# Tuning a minibinder against a bacterial polymer-forming cytoskeletal protein

The target, a bacterial polymer-forming cytoskeletal protein: MRIKSEDITIISETSSLEGKLKMPGDVIIMGSFKGSIISRTLEIFKDGKAFGSIEAENVTIAGHFEGELACSGLLTIAKTGTVKGRVAYVALSVERGGLLDAEIFQLESTDTKLIPFDRKKPHTEK

The starting binder, a helical miniprotein of 73 residues: SPPPKFTKEQREAIIEFRNAIDDMYKDGSKISAEEAFNKMLLFKQILADQGVDSKGMTSAQMLEKLEELEAQQ

Modelled complex:
Amino acid sequence: MRIKSEDITIISETSSLEGKLKMPGDVIIMGSFKGSIISRTLEIFKDGKAFGSIEAENVTIAGHFEGELACSGLLTIAKTGTVKGRVAYVALSVERGGLLDAEIFQLESTDTKLIPFDRKKPHTEK
Amino acid sequence: SPPPKFTKEQREAIIEFRNAIDDMYKDGSKISAEEAFNKMLLFKQILADQGVDSKGMTSAQMLEKLEELEAQQ
């Protein structure tokens, strides 16, 4: 088990990675990632890009994400951030300038679980 | 016991972290992966010194918490 305060994974600004990343701690994307990520936190820096699926507790997007995102805590889209696709969240913060171009699904309580994105509800009128 | 006040060095580090987050979110990647890693470890340690568990916090959440603690001093 890899639950430590220093369990930090960074995809560097010059790196491109494709695959499945399952980490108990923090993941930071400064370069490019395609595939799936499961982590405690996820951050995509301004020039970072990710495509595919993400499951995490707390997420900050300052770069570009496209795909399916399930966030069981706070999802923050920073002023430079872009999120497209489908997004499930418990708490949402979109800073001025951030772009959220997605179907959105608000989840119940944050306290213990990631809820898989496949909980399907029509949600186009909010 | 009350948490210790930030030292001068810690206050300077918080300012650097705020600037680094601004760079990461505004001006692109001026910070290397190694520098980002080292700064995150430093700020997790500063939070631990204040009695705050940073597990599960993003860099933005850590900065917000540090600013909150600074305001209490």
């Amino acid at each position: 088990m890899r639950i430590k305060s220093e369990d930090i994974t960074i995809i560097s600004e010059t790196s491109s990675l494709e695959g499945k990343l399952k980490m108990p701690g923090d993941v930071i994307i400064m370069g490019s990632f395609k595939g799936s990520i499961i982590s405690r936190t996820l951050e995509i820096f301004k020039d970072g890009k990710a495509f595919g699926s993400i499951e995490a507790e707390n997420v900050t997007i300052a770069g570009h994400f496209e795909g399916e995102l399930a966030c069981s805590g706070l999802l923050t889209i920073a002023k430079t951030g872009t999120v497209k696709g489908r997004v499930a969240y418990v708490a949402l913060s979109v800073e001025r300038g951030g772009l959220l171009d997605a179907e959105i699904f608000q989840l119940e309580s944050t306290d213990t679980k990631l809820i898989p994105f496949d909980r399907k509800k029509p949600h186009t009128e909010k | 016991s009350p948490p210790p006040k930030f030292t001068k060095e810690q206050r300077e580090a918080i300012i650097e972290f705020r600037n680094a987050i601004d760079d990461m979110y505004k001006d692109g990647s001026k910070i290397s992966a190694e520098e980002a890693f080292n700064k995150m470890l430093l700020f997790k340690q500063i939070l631990a010194d204040q009695g705050v568990d940073s597990k599960g916090m993003t860099s933005a959440q850590m900065l917000e918490k540090l600013e909150e603690l600074e305001a209490q001093q």

The site spans several target strands and their neighboring loops. It offers hydrophobic side chains (Ile8, Ile10, Ile28, Phe45), acids (Asp26, Glu43, Asp47) and bases (Arg40, Lys46, Lys79). The binder meets it with three helices and the loop leading into helix 3.

All structures and binding effects here come from computer prediction, not laboratory measurement. Each mutant is compared with the parent sequence, the best design up to that point.

## 1. Ser59Lys

What is the expected binding outcome of Ser59Lys, in binder helix 3?

Prediction: Probably much diminished binding. Ser59 hydrogen-bonds to the target's Glu43 through both backbone and side chain. With lysine, the binder can no longer be placed reliably on the target. A positive charge near an acid sounds attractive, but a long side chain may not fit this close contact.

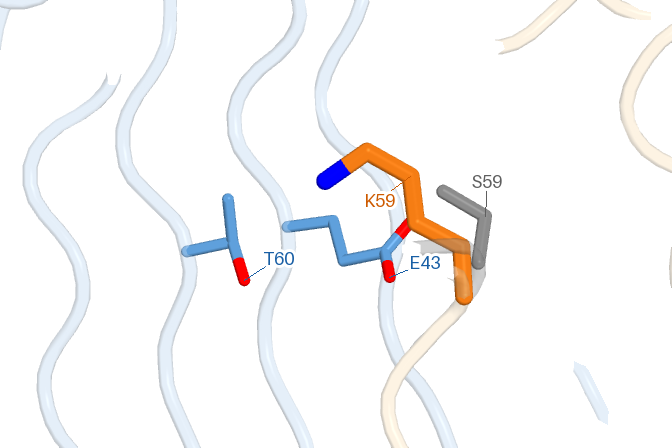
Ser59Lys beside target Glu43 and Thr60, with the old side chain gray, the new one orange and target residues blue. Here and below, any dashes link polar atoms that lie close in one sampled model; a bond that most other predictions lack is treated as absent in the text.

## 2. Ala33Ser

How does Ala33Ser, in helix 2, look for binding?

Prediction: Unremarkable, with binding about unchanged. Alanine rests against the target's Ser12. Serine keeps that contact and also reaches target Met30, so a small hydroxyl seems tolerated without adding much.

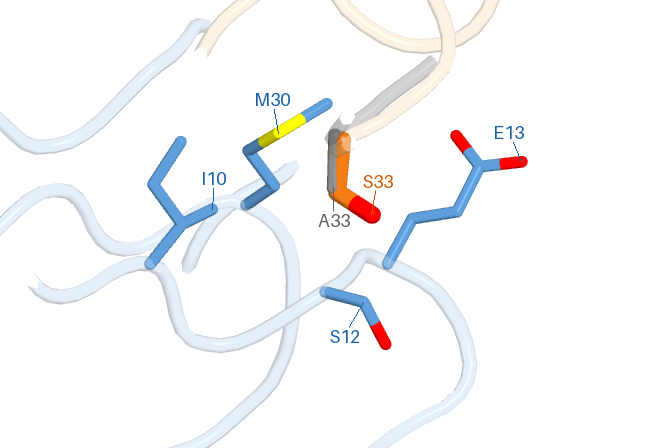
Ala33Ser with target Ile10, Ser12, Glu13 and Met30.

## 3. Lys26Asn and Phe37Lys

Is Lys26Asn in helix 1, combined with Phe37Lys in helix 2, a gain, a loss or neutral for binding?

Prediction: Gain. Lys26 sits near the target's Lys79, and neutral asparagine removes that likely repulsion. Lys37 preserves phenylalanine's contacts with target Ile8 and Ile10, touches Ser5, and hydrogen-bonds to the backbone of Ser5 and Ile8. Elsewhere, binder Ala33 gains contact with Ile10 while binder Thr58 loses Thr41.

Either substitution could be responsible, and both enter the parent sequence.

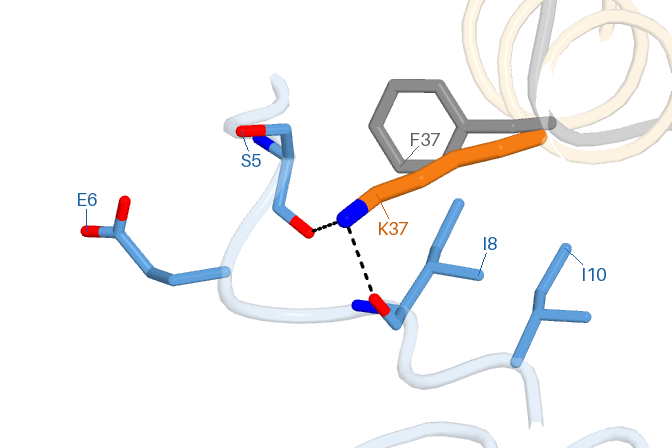
Phe37Lys with target Ser5, Glu6, Ile8 and Ile10.

## 4. Thr58Glu

Does Thr58Glu, in the loop before helix 3, make binding stronger or weaker?

Prediction: Much weaker. Threonine nestles against the target's Glu43 and Asn58. Glutamate finds a hydrogen bond to target Thr60, but gives up Asn58 and brings a negative charge close to Glu43. The repulsion probably outweighs the new bond.

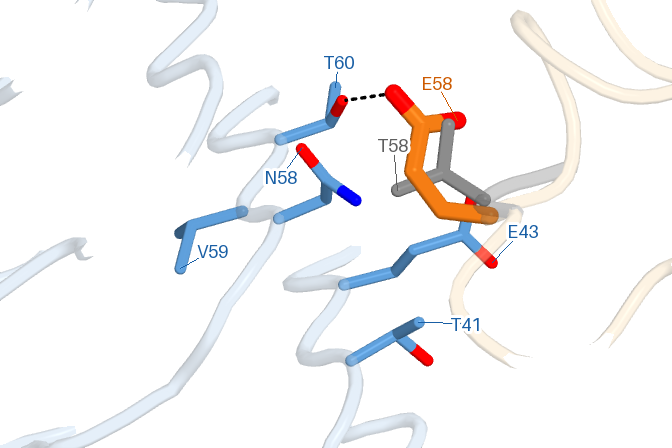
Thr58Glu with target Thr41, Glu43, Asn58, Val59 and Thr60.

## 5. Asp27Glu

What should we expect from Asp27Glu, in the loop after helix 1?

Prediction: Probably unchanged binding. Both acids only graze the target's Lys46. Lengthening this peripheral side chain preserves its charge and creates no firm contact.

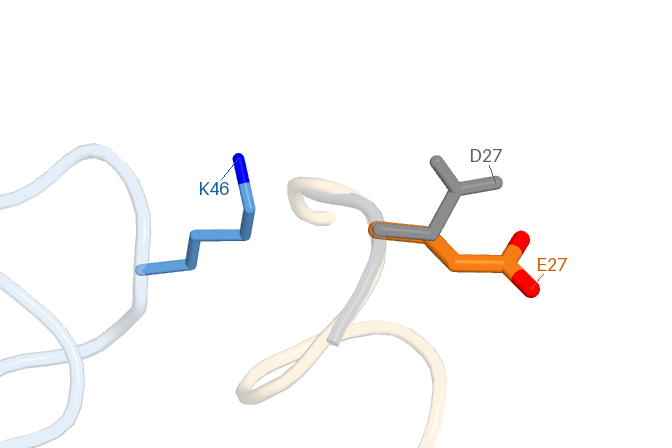
Asp27Glu with target Lys46.

## 6. Tyr25Lys

How does binding fare with Tyr25Lys, in helix 1?

Prediction: Poorly; binding deteriorates. Tyrosine lies against the target's Phe45, Thr60 and Ala62, hydrogen-bonds to Glu43, and makes a backbone hydrogen bond to Thr80. Lysine loses all of this and merely brushes target Lys46 and Glu95. Binder Met24 also loses its backbone bond to Lys46. A flexible, charged chain appears unable to replace the ring's broad surface.

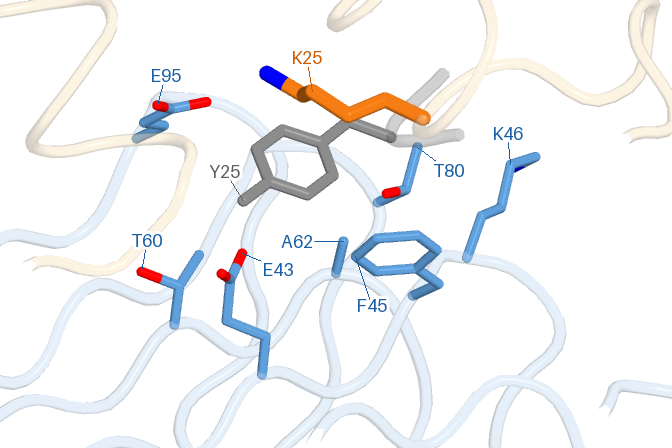
Tyr25Lys with target Glu43, Phe45, Lys46, Thr60, Ala62, Thr80 and Glu95.

## 7. Tyr25Trp and Ala60Thr

Gain, loss or neutral: which describes Tyr25Trp together with Ala60Thr, in helix 3?

Prediction: Neutral. Tryptophan stays against the target's Phe45 and Ala62, but drops the Thr60 contact and the hydrogen bonds to Glu43 and Thr80. Binder position 60 remains marginal, skimming target Glu43 as alanine and target Thr60 as threonine. The larger ring may offset the lost bonds, though the paired substitution leaves that uncertain.

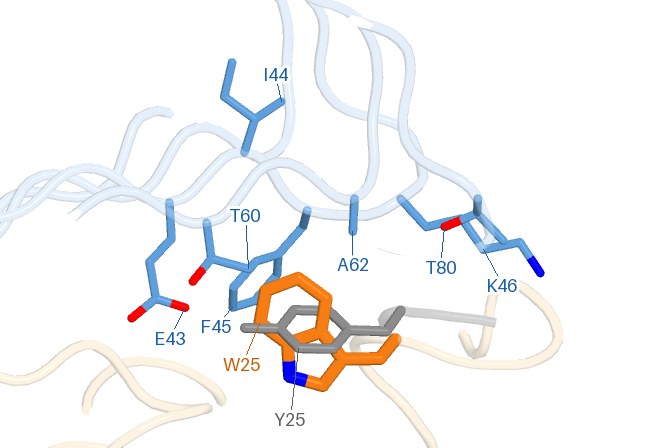
Tyr25Trp with target Glu43, Ile44, Phe45, Lys46, Thr60, Ala62 and Thr80.

## 8. Tyr25Phe

Is binding stronger or weaker with Tyr25Phe?

Prediction: Weaker. Phenylalanine retains the contacts with target Phe45, Thr60 and Ala62 and the backbone bond to Thr80. What disappears is the hydroxyl and its hydrogen bond to Glu43. That bond seems to matter for a ring of this size, although the tryptophan mutant manages without it.

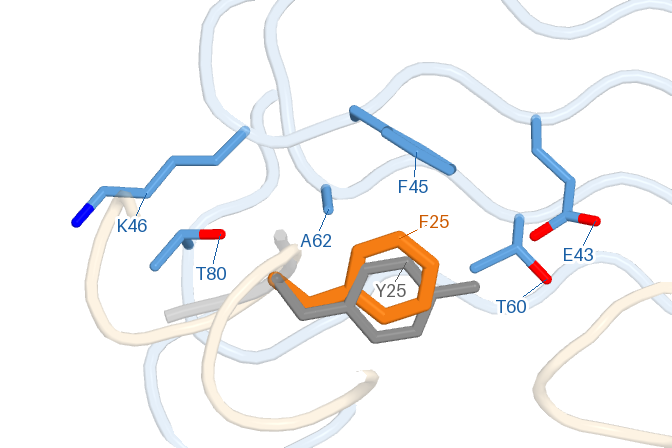
Tyr25Phe with target Glu43, Phe45, Lys46, Thr60, Ala62 and Thr80.

## 9. Met40Leu and Lys44Val

What is the likely effect on binding of Met40Leu plus Lys44Val, both in helix 2?

Prediction: Probably much diminished binding. Met40 presses against the target's Ile28, which leucine hardly reaches. Lys44 lies along target Ile3 and Ile8 and forms a salt bridge with Asp26, whereas valine makes no lasting contact. A new backbone hydrogen bond from binder Ser29 to target Asp47 does not rescue the mutant. Lost reach and lost charge are both plausible causes, and their shares cannot be separated.

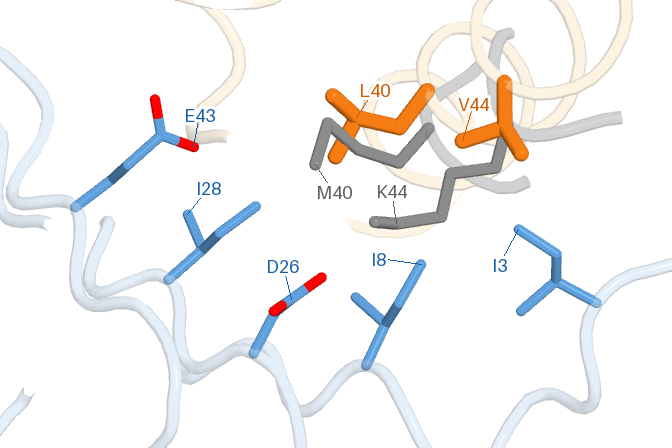
Met40Leu and Lys44Val with target Ile3, Ile8, Asp26, Ile28 and Glu43.

## 10. Gly28Glu

How does Gly28Glu, in the loop after helix 1, look for binding?

Prediction: Poor; binding declines. Glycine sits just within reach of the target's Lys46 and Asp47. Glutamate puts a negative charge near Asp47, making repulsion a likely explanation. The loop may also miss glycine's flexibility.

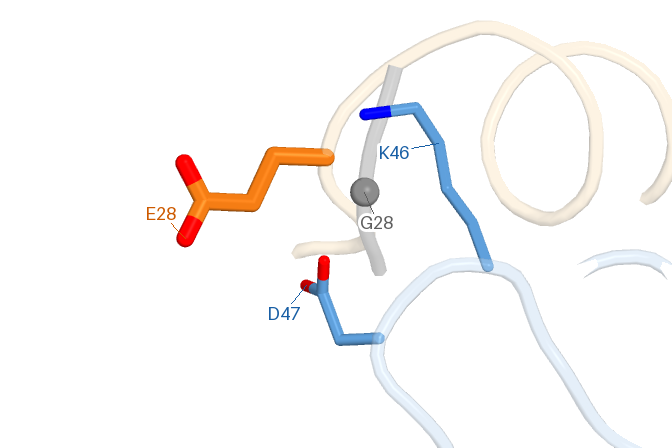
Gly28Glu with target Lys46 and Asp47.

## 11. Ser59Asn

Does Ser59Asn count as a gain, a loss or neutral for binding?

Prediction: Gain. Asparagine keeps serine's backbone and side-chain hydrogen bonds to the target's Glu43 and fits more snugly against that residue. Binder Met40 also picks up contact with target Ile8. The amide seems large enough to add surface while staying compact enough to preserve the bonding geometry. Asn59 joins the parent sequence.

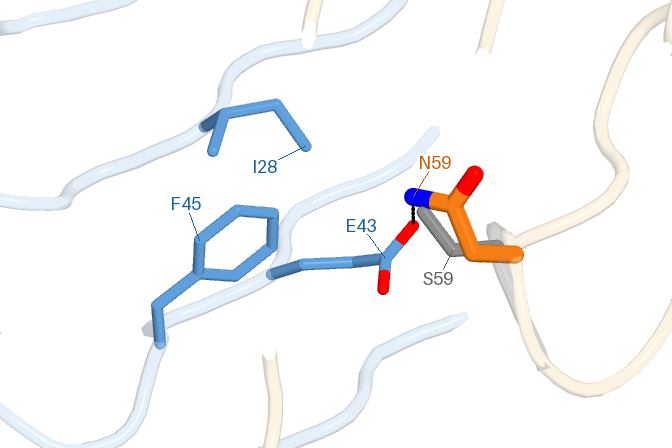
Ser59Asn with target Ile28, Glu43 and Phe45.

## 12. Asn59Tyr

Stronger or weaker: which word suits binding after Asn59Tyr?

Prediction: Much weaker. Tyrosine touches the target's Ile28 and Phe45 as well as Glu43, and binder Thr58 gains contact with target Thr60. However, only the backbone hydrogen bond to Glu43 survives, and binder Met24 loses its backbone bond to Lys46. As with lysine here, the side chain is probably too large, and the extra surface comes at the cost of well-placed bonds.

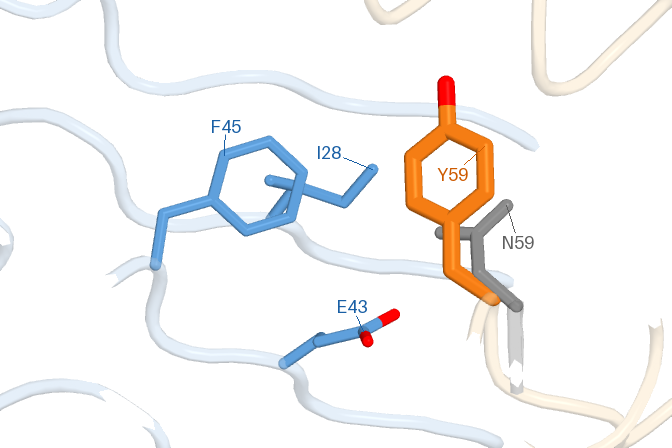
Asn59Tyr with target Ile28, Glu43 and Phe45.

## 13. Lys37Phe

What is the expected binding outcome of Lys37Phe, which restores the starting residue?

Prediction: Probably unchanged binding. In this parent sequence, lysine lies against the target's Ile8 and Ile10 without its earlier hydrogen bonds. Phenylalanine covers the same isoleucines and touches Ser5, so either a ring or a long carbon chain seems adequate. This hints that Lys26Asn drives the predicted gain in mutant 3, though the comparison now includes Asn59.

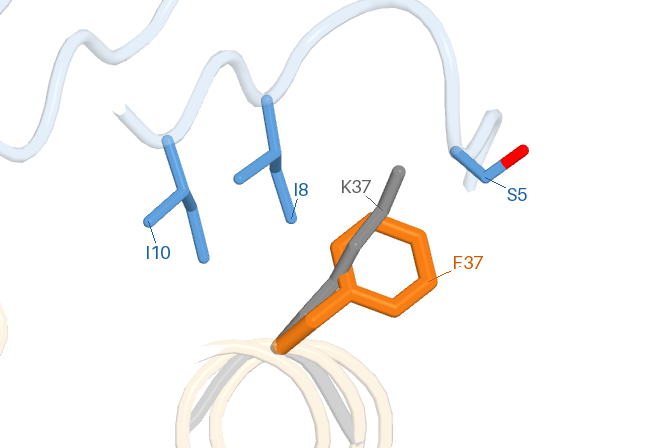
Lys37Phe with target Ser5, Ile8 and Ile10.

## 14. Met40Phe

What are the prospects for binding with Met40Phe?

Prediction: Poor; binding deteriorates. Methionine spans the target's Ile8 and Ile28. Phenylalanine keeps Ile8 but trades Ile28 for Asp26, and binder Lys44 loses its salt bridge to that acid. Farther away, binder Thr58 gains contacts with target Thr41 and Thr60, and binder Gln61 hydrogen-bonds to Asn58, without making up the difference. The rigid ring may crowd out the salt bridge.

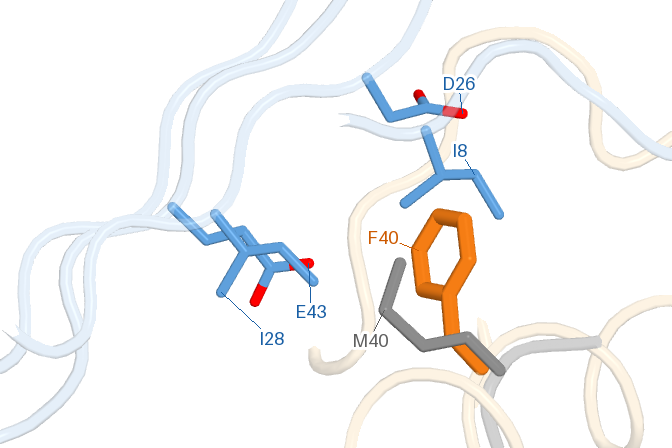
Met40Phe with target Ile8, Asp26, Ile28 and Glu43.

## 15. Met24Ile and Met57Ser

Is Met24Ile in helix 1, paired with Met57Ser in the loop before helix 3, a gain, a loss or neutral?

Prediction: Loss. Isoleucine still touches the target's Phe45, but methionine's backbone hydrogen bond to Lys46 is gone, and binder Tyr25 loses contact with Phe45. Position 57 only skirts target Asp26 and Thr41, before and after. The contacts point toward the branched isoleucine unsettling helix 1, but an effect of Ser57 cannot be excluded.

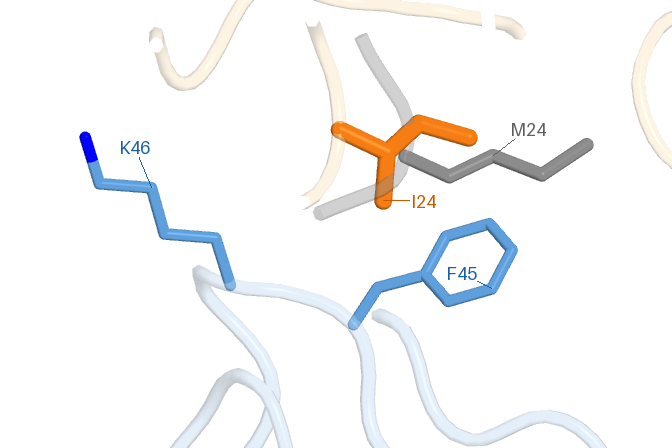
Met24Ile with target Phe45 and Lys46.

## 16. Asp27Gln and Lys44Arg

Do Asp27Gln and Lys44Arg together make binding stronger or weaker?

Prediction: Neither; about equal. Glutamine, like aspartate, has only a glancing contact with the target's Lys46. Arginine preserves the salt bridge to Asp26 while shifting from Ile8 to Ile3. Binder Lys37 adds a hydrogen bond to the backbone of target Ser5, and binder Thr58 touches target Thr60, with no evident benefit. Either long, basic residue seems to serve at position 44.

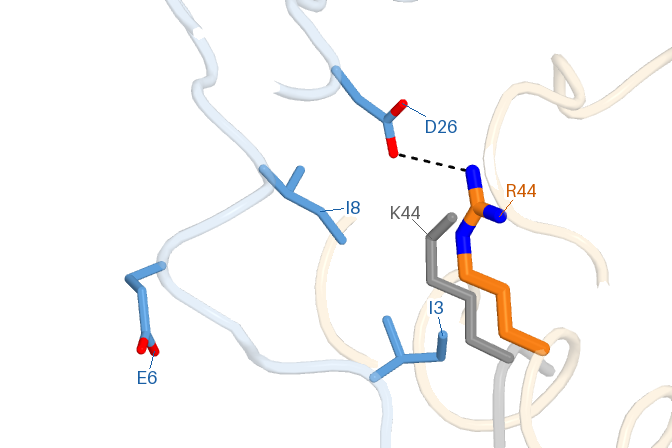
Lys44Arg with target Ile3, Glu6, Ile8 and Asp26.

## The final design

The best sequence overall is mutant 11: SPPPKFTKEQREAIIEFRNAIDDMYNDGSKISAEEAKNKMLLFKQILADQGVDSKGMTNAQMLEKLEELEAQQ

It carries Lys26Asn, Phe37Lys and Ser59Asn. Its modelled interface is confident, and it is predicted to bind far better than the starting design.

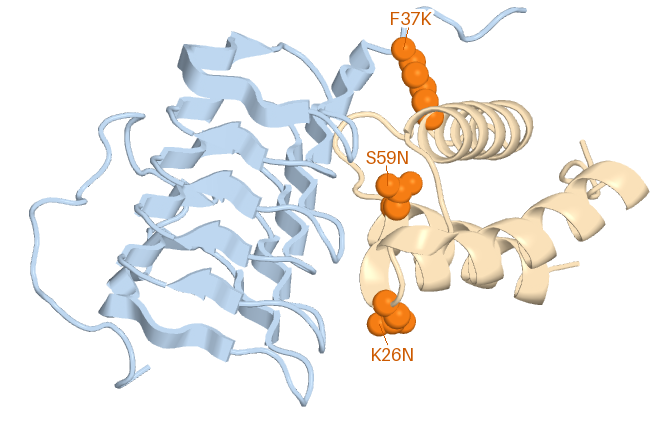
The final complex, with the target pale blue, the binder pale orange and side chains that differ from the start as orange spheres.

## What this target wants from a binder

Around the target's Glu43, the predictions favor compact, uncharged polar residues: threonine at binder position 58 and asparagine, ahead of serine, at 59. Binder Tyr25 bonds to the same acid while covering target Phe45, Thr60 and Ala62. Tryptophan may substitute for it, but phenylalanine and lysine fall short. Next door, the favored designs keep Met24 and its backbone bond to target Lys46.

Along helix 2, the predictions favor side chains long enough to reach the target's isoleucines: lysine or phenylalanine at 37 and flexible methionine at 40. Position 44 suits lysine or arginine, paired with target Asp26. Positions 27 and 33 tolerate the modest changes tried.

They disfavor long or bulky residues at 59, phenylalanine at 40, and shortening 40 and 44 together. They also argue against like charges across the interface: an acid at binder 58 near Glu43, an acid at 28 near Asp47 and, more tentatively, a lysine at 26 near Lys79.